Engineer: The target is the molybdopterin synthase sulfur carrier subunit from Planctomycetales: MKITVRIPSVLRSCCGGTTEFSLNATNVNTALERIEQDYPSLYTSICNETGSVRQHINLFVNSGLVCGEDFKRPFQSEDILYIFQAVSGG

The starting nanobody, numbered sequentially along its chain: DVQLVESGGGLVQAGGSLGLSCAASGTIKNVLQVGWYRQAPGKQREMVATSFIFLQQMYADSAKGRFTISRDNAKNTVYLQMNSLKPEDTAVYYCNYAQEISDETVDSYWGQGTQVTVSS

Folding the sequences together gives this model.
Amino acid sequence: MKITVRIPSVLRSCCGGTTEFSLNATNVNTALERIEQDYPSLYTSICNETGSVRQHINLFVNSGLVCGEDFKRPFQSEDILYIFQAVSGG
Amino acid sequence: DVQLVESGGGLVQAGGSLGLSCAASGTIKNVLQVGWYRQAPGKQREMVATSFIFLQQMYADSAKGRFTISRDNAKNTVYLQMNSLKPEDTAVYYCNYAQEISDETVDSYWGQGTQVTVSS
């Protein structure tokens, strides 16, 4: 599936200043693998050394916060992966 | 702080229906999204249904056509109507509010969960 990744302003320098880009992936896990390959600075900003999403980052697919099993859920056509900052706790 | 309290869970036979409620209290601001998630035994939490302000609702494939999310903004309450329940729907159901704290910063809150058990 071709999806759109939306980048928050604080991370845009990691990908040449763009606000968004397209990539081909089947689910969030494969999207993160593609980001690791194509945008390594962005990847290290959103994921830790074990490949988990950092606590200060929230991922959304369309309107849904990505939790647990959602990382393996297949994308639909024209899905948008949002990268947001989060406040820990609360 | 936002506090969320789920209710309406219980034991039901396959093919039955349950209605879940999530009452929100506290400092409720720019709510971007409300949603229902579930965690079945031996699995991680997953999205079931979400509702974005001014956007269409989103459902997991397993919930489409059977579950309906709705909200009552005056009561700060979100509902999940679950019909045609299956044993695979057995899980703890959590409600989630996502609020915009500042530009591109989104925080979320979770309830303690309500158990739904569907017997065959």
């Amino acid at each position: 599936m071709k999806i759109t990744v939306r980048i928050p302003s604080v991370l845009r320098s990691c990908c040449g200043g763009t606000t968004e880009f397209s990539l081909n992936a089947t689910n969030v896990n494969t999207a993160l693998e593609r980001i690791e390959q194509d945008y390594p600075s962005l990847y290290t900003s959103i994921c830790n050394e074990t490949g988990s999403v950092r606590q200060h980052i929230n991922l959304f697919v369309n309107s849904g916060l990505v939790c647990g099993e959602d990382f393996k859920r297949p994308f639909q056509s024209e899905d948008i992966l949002y990268i947001f900052q989060a406040v820990s706790g609360g | 702080d936002v506090q969320l309290v789920e209710s309406g869970g219980g034991l039901v036979q396959a093919g039955g229906s349950l209605g879940l409620s999530c009452a929100a209290s506290g400092t409720i601001k720019n709510v971007l999204q409300v949603g229902w998630y579930r965690q079945a035994p031996g699995k991680q939490r997953e999205m079931v249904a979400t509702s974005f302000i001014f956007l269409q609702q989103m459902y997991a494939d397993s919930a489409k056509g059977r579950f309906t999310i709705s909200r009552d903004n005056a009561k700060n309450t979100v509902y999940l109507q679950m019909n045609s329940l299956k044993p695979e729907d057995t899980a703890v159901y959590y409600c989630n509010y996502a609020q915009e704290i500042s530009d591109e910063t989104v925080d979320s809150y979770w309830g303690q969960g309500t158990q739904v058990t569907v017997s065959s």

Analyst: All structures and binding effects here are computed, not measured.

Engineer: What does T50->E do in the binder's CDR2?

Analyst: T50 hydrogen-bonds to target S63 and rests against G64. The variant ranks worse. It has no reliable predicted pose, so I can only infer that a longer, charged side chain fits poorly against this loop.

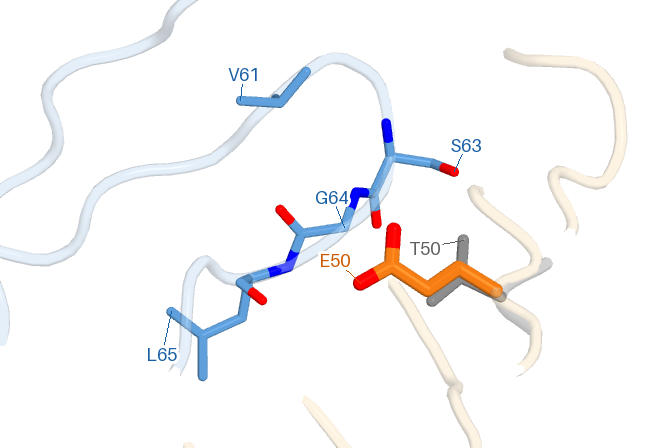
T50->E near target S63 and G64, with the variant overlaid on the earlier pose (old side chain gray, new orange, target blue). Each close-up shows one of several predicted models, with close polar atoms joined by dashes; a bond that most other predictions lack is treated as absent in the text.

Engineer: And V106->M, in CDR3?

Analyst: V106 lies against target F60 and F84, while its backbone hydrogen-bonds to N58 and Q85. Predicted binding is weaker, and the complex is too uncertain to read. Methionine may be too long for a spot that holds compact valine.

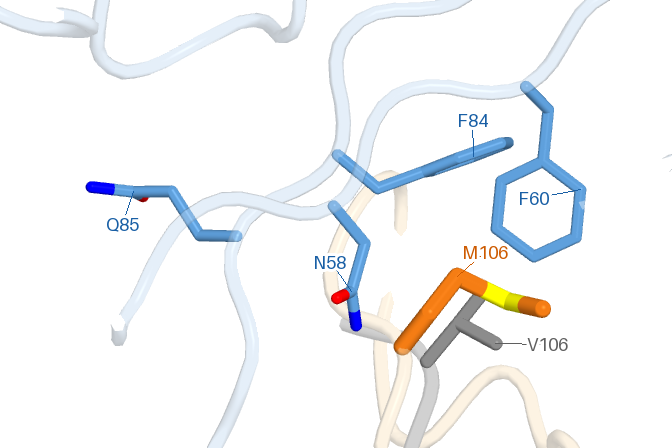
V106->M with target N58, F60, F84 and Q85.

Engineer: What about E104->D/D107->Q, both in CDR3?

Analyst: E104 touches target P8, hydrogen-bonds to S9, forms a salt bridge with R12 and pairs backbones with Q85. D107 rests on target V87. The pair is favored by the calculation and becomes the running best. D104 gives up the salt bridge but keeps P8 and the backbones of S9 and Q85, while Q107 only grazes V87 to G89. Binder V106 gains a backbone pairing with target V87, and its hydrogen bond to N58 becomes a packing contact. CDR3 may sit better, but neither mutation can be credited alone.

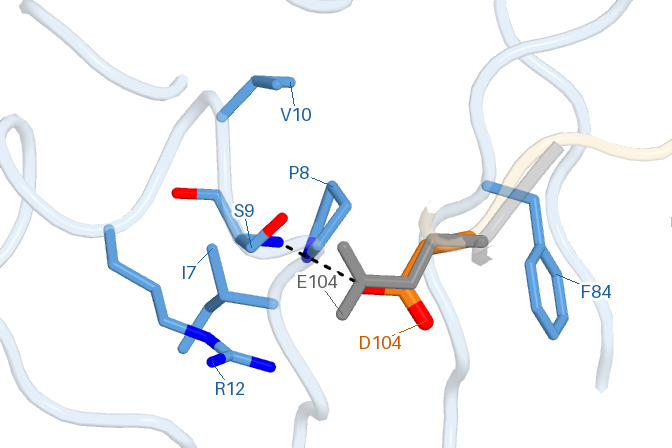
E104->D with target P8, S9, R12 and F84.

Engineer: Keeping those, what does F52->A do?

Analyst: F52, in CDR2, leans on target S63. This variant is predicted to bind far better and is carried forward. Alanine hardly reaches S63, but binder L55 now meets it and the backbone of Q56 hydrogen-bonds to it. Removing the ring probably lets the rest of CDR2 settle against the target.

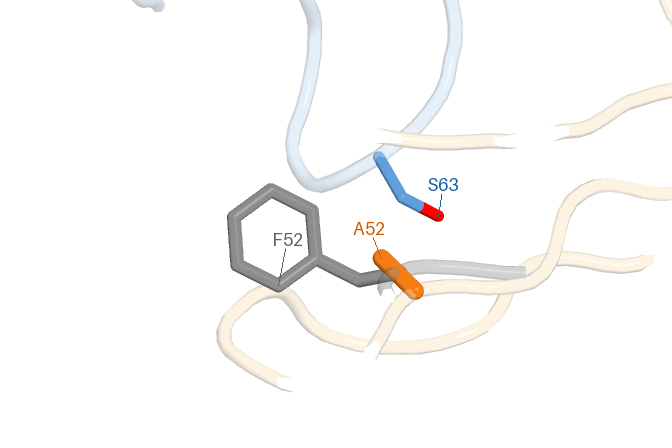
F52->A beside target S63.

Engineer: How does V106->L compare with that design?

Analyst: V106 now contacts target N58 and F84 and pairs backbones with Q85 and V87. Leucine ranks far worse. It keeps those contacts, though binder Q33 and L55 stop packing against target S63 and T50's hydrogen bond shifts to that residue's backbone. The extra bulk may nudge the binder, but the local contacts don't explain so large a drop.

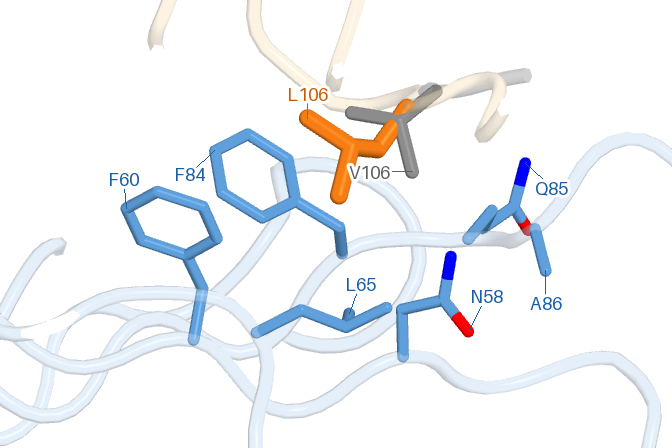
V106->L with target N58, F60, F84 and Q85.

Engineer: What happens with Q33->S in CDR1?

Analyst: Q33 lies against target F60 and S63. Serine outperforms it in silico and joins the running best. S33 leaves F60, stays against S63 and hydrogen-bonds to its backbone. A short polar side chain seems well suited to this close approach.

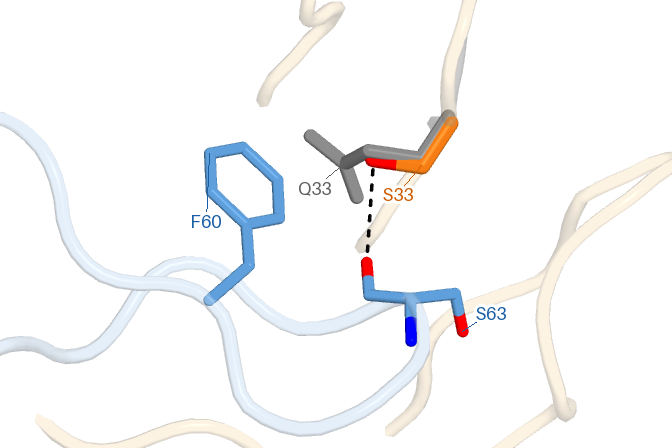
Q33->S with target F60 and S63.

Engineer: And A52->Y/V106->W on top of that?

Analyst: A52 just brushes target S63, and V106 sits against N58 and F84. The calculation strongly disfavors this variant and yields no trustworthy pose. Crowding is plausible at both sites, given the earlier results, but their effects can't be separated.

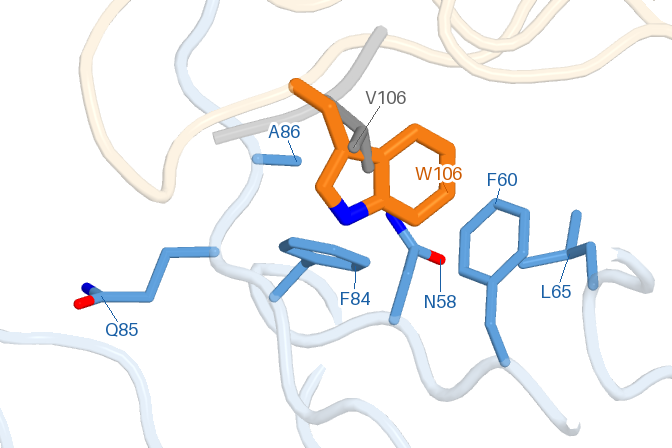
V106->W with target N58, F60, L65 and F84.

Engineer: What about Q57->S in CDR2?

Analyst: Q57 has only a glancing contact with target S63. The variant underperforms in silico. S57 makes no lasting contact, binder L55 loses target Y82, and Q56 loses N62 and its backbone pairing with S63. Glutamine may help hold its neighbors in position.

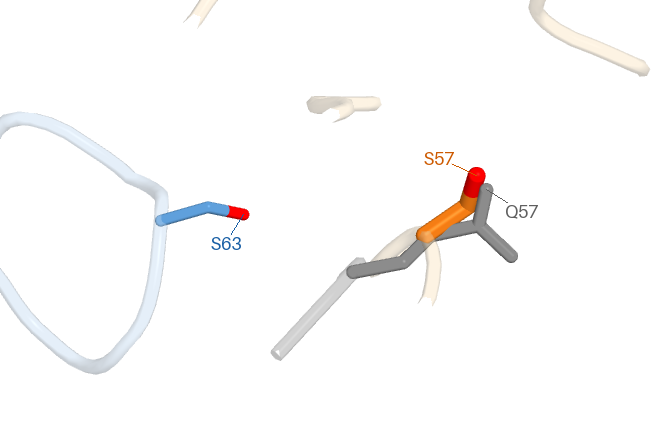
Q57->S near target S63.

Engineer: How does Q57->D/V106->F fare?

Analyst: Again Q57 skims target S63, while V106 meets N58 and F84. Predicted binding is much weaker. F106 keeps valine's contacts and adds target F60 and L65, but D57 has no stable partner. Binder K43, L55 and Q56 lose target E69, Y82 and N62, respectively. Either mutation could be responsible, and extra hydrophobic contact at 106 does not save the pair.

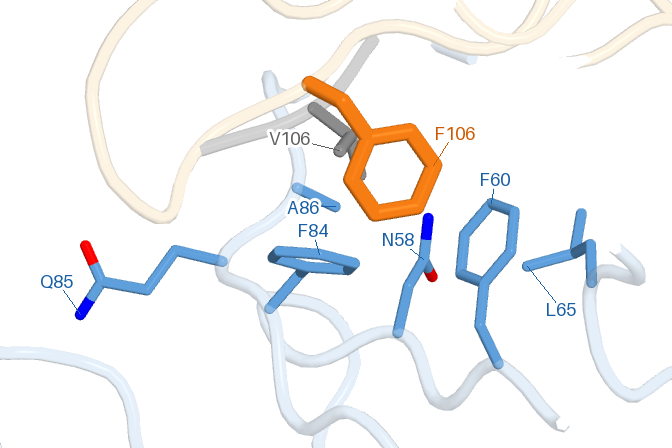
V106->F with target N58, F60, L65 and F84.

Engineer: What does L55->T do?

Analyst: L55, in CDR2, nestles against target N62, S63 and Y82. Threonine ranks worse. It keeps only a faint touch on S63, and binder Q56 loses N62 and its backbone hydrogen bonds to S63. A shorter, more polar side chain probably cannot anchor the loop.

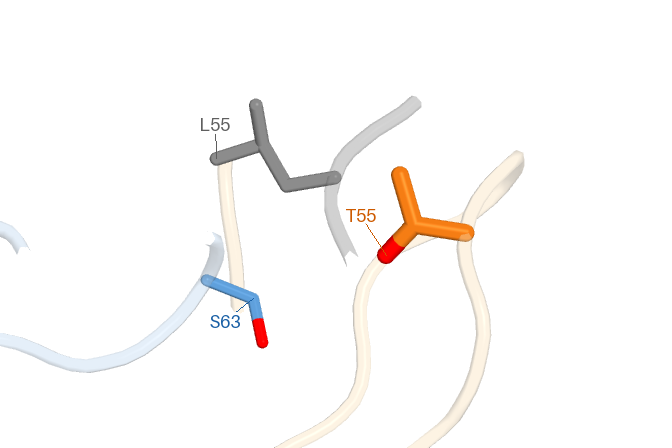
L55->T near target S63, with the old binder overlaid on the new pose.

Engineer: And D104->L in CDR3?

Analyst: In the running best, D104 touches target P8, hydrogen-bonds to the side chain and backbone of S9, and pairs backbones with Q85. The variant is predicted to bind worse. Leucine keeps P8 and Q85 and adds F84, but loses the bonds to S9. Binder E46 also ends up near the like-charged target D70. Hydrophobic contact seems a poor substitute for a hydrogen-bond acceptor here.

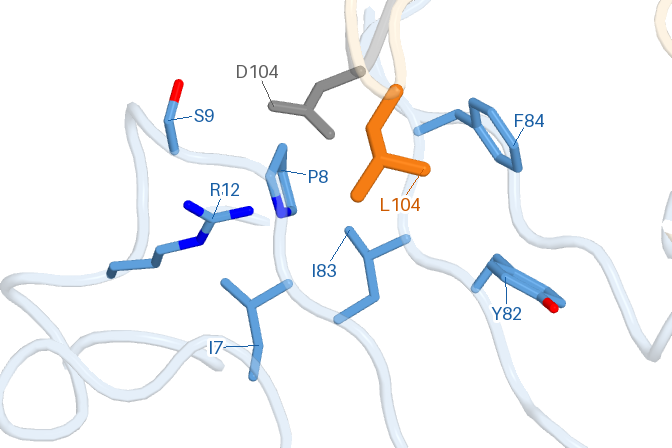
D104->L with target P8, S9, R12 and F84.

Engineer: What about T50->D?

Analyst: T50 hydrogen-bonds to target S63 and lies against both S63 and G64. Aspartate ranks far worse. It preserves those contacts, yet binder L55 loses target Y82, and Q56 loses N62 and its backbone pairing with S63. Since glutamate was also disfavored, the likely problem is a negative charge pressed against an uncharged stretch of loop.

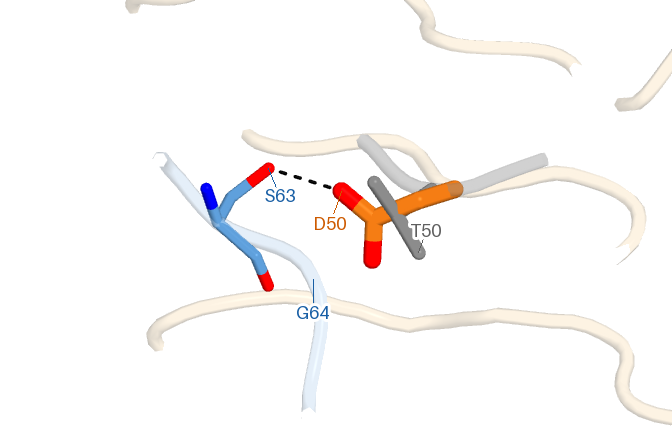
T50->D with target S63 and G64.

Engineer: How does L55->I compare?

Analyst: The leucine spans target N62, S63 and Y82. Its isomer is disfavored by the calculation. I55 retains only N62, and binder Q56 again loses its hold on N62 and S63. Size and hydrophobicity are essentially unchanged, so shape appears to matter, with isoleucine branching closer to the backbone.

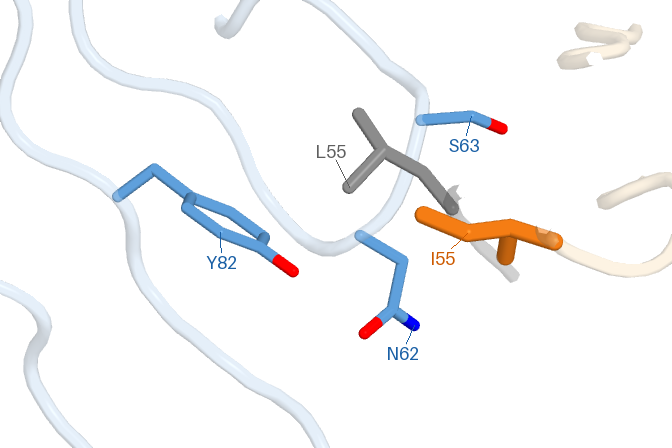
L55->I with target N62, S63 and Y82.

Engineer: And M58->Y, also in CDR2?

Analyst: Binder M58 rests against target V61 and N62. Predicted binding is weaker with tyrosine. The ring contacts N62 and S63 but leaves V61, while binder L55 loses N62 and S63 and L32 loses target F60. A rigid ring may displace neighbors that flexible methionine accommodates.

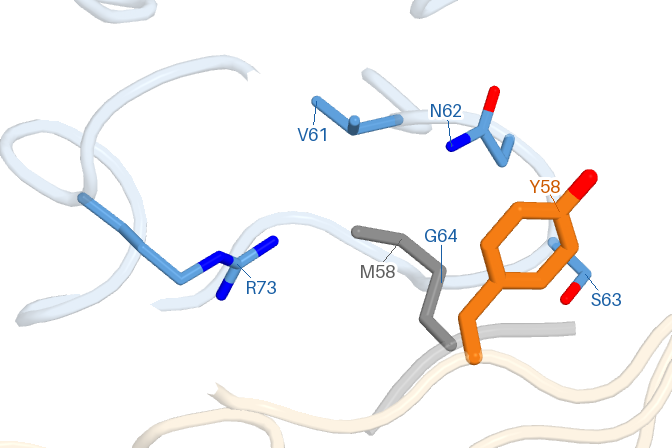
M58->Y with target V61, N62 and S63.

Engineer: What happens with L55->G?

Analyst: This removes the side chain that meets target N62, S63 and Y82. The variant underperforms in silico. Glycine makes no consistent contact, and binder Q56 lets go of N62 and S63. Binder D104 gains contacts with target S9 and V10, which apparently don't offset a looser CDR2.

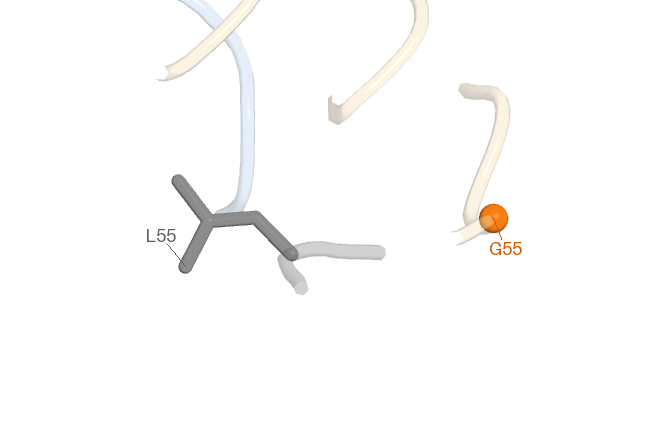
L55->G, with the old binder overlaid on the new pose and no target residue near enough to draw.

Engineer: What about N96->A/I101->K in CDR3?

Analyst: N96 grazes target L65, and I101 lies against V87. The variant ranks about the same, so the running best stands. Neither new residue keeps a regular contact. Elsewhere, binder R45 gains a backbone bond to target G68, L32 loses F60, and E46 nears the like-charged D70. Both positions may be peripheral, though opposing effects could cancel.

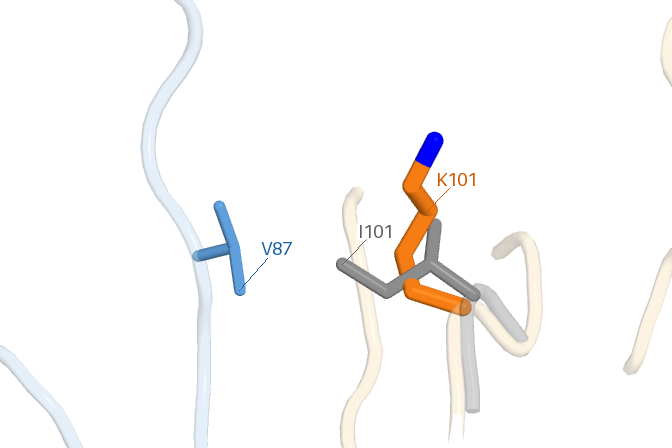
I101->K near target V87.

Engineer: And L55->F?

Analyst: Here a ring replaces the leucine lying against target N62, S63 and Y82. It is predicted to bind worse. F55 finds no stable contact, and binder Q56 loses the same ties to N62 and S63. With smaller, larger and differently branched replacements all disfavored, leucine's particular shape seems to seat this loop.

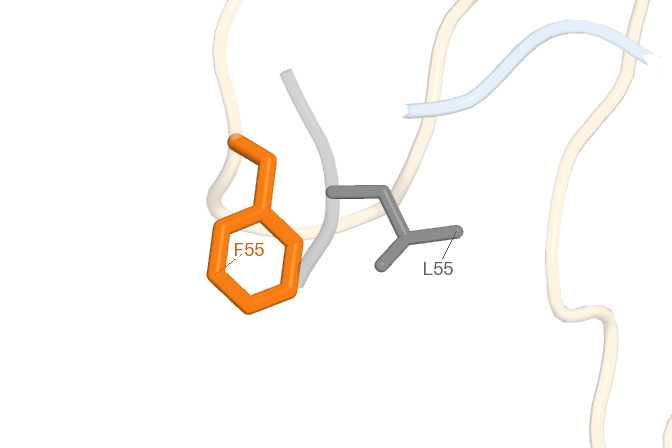
L55->F, with the old binder overlaid on the new pose and no target residue near enough to draw.

Engineer: How does Q107->L fare?

Analyst: Q107, in CDR3, touches target V87. Predicted binding is essentially unchanged, and glutamine stays. Leucine contacts S88 and G89 instead, while binder R45 bonds to the backbone of target G68 and E46 approaches D70. This position faces the target's tail, which probably tolerates either chemistry.

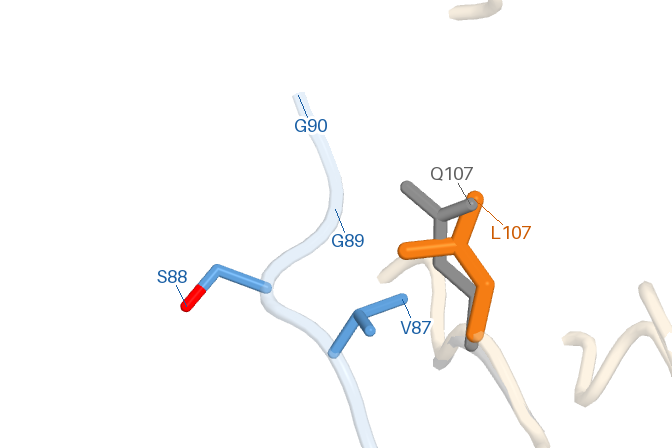
Q107->L with target V87, S88, G89 and G90.

Engineer: Which design is best overall?

Analyst: The one carrying Q33->S/F52->A/E104->D/D107->Q, which ranks far better than the start and has a confidently predicted interface: DVQLVESGGGLVQAGGSLGLSCAASGTIKNVLSVGWYRQAPGKQREMVATSAIFLQQMYADSAKGRFTISRDNAKNTVYLQMNSLKPEDTAVYYCNYAQEISDDTVQSYWGQGTQVTVSS

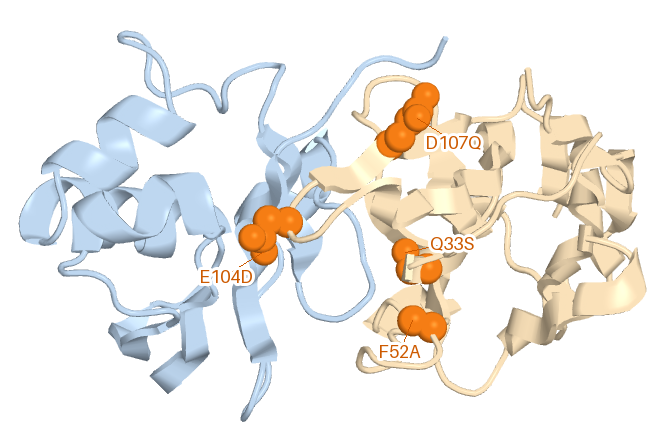
The whole final complex, with the target pale blue, the binder pale orange and side chains that differ from the start as orange spheres.

Engineer: So what does this target want from a binder?

Analyst: Around the target's N62 to G64 loop, the predictions favor a close fit with little bulk in the way: serine at binder position 33, alanine at 52 and neutral threonine at 50. They favor leucine at 55, methionine at 58 and glutamine at 57, an arrangement in which binder Q56 hydrogen-bonds to target S63 through its backbone.

Along target F84 to V87, they favor backbone pairing with CDR3, compact valine at binder 106, and an acceptor such as aspartate at 104 for target S9. Binder positions 96, 101 and 107 look more forgiving. The framework also contributes, with Y37 and W110 against target L65 and C67, and K43 to M47 along G68 to D70, though no variant tests those residues.

The predictions argue against acidic residues at binder 50, a ring at 52 or 58, anything bulkier than valine at 106, leucine at 104, and replacing L55. A mutation that keeps or adds contacts of its own can still rank worse, often while CDR2 loses contact with the target.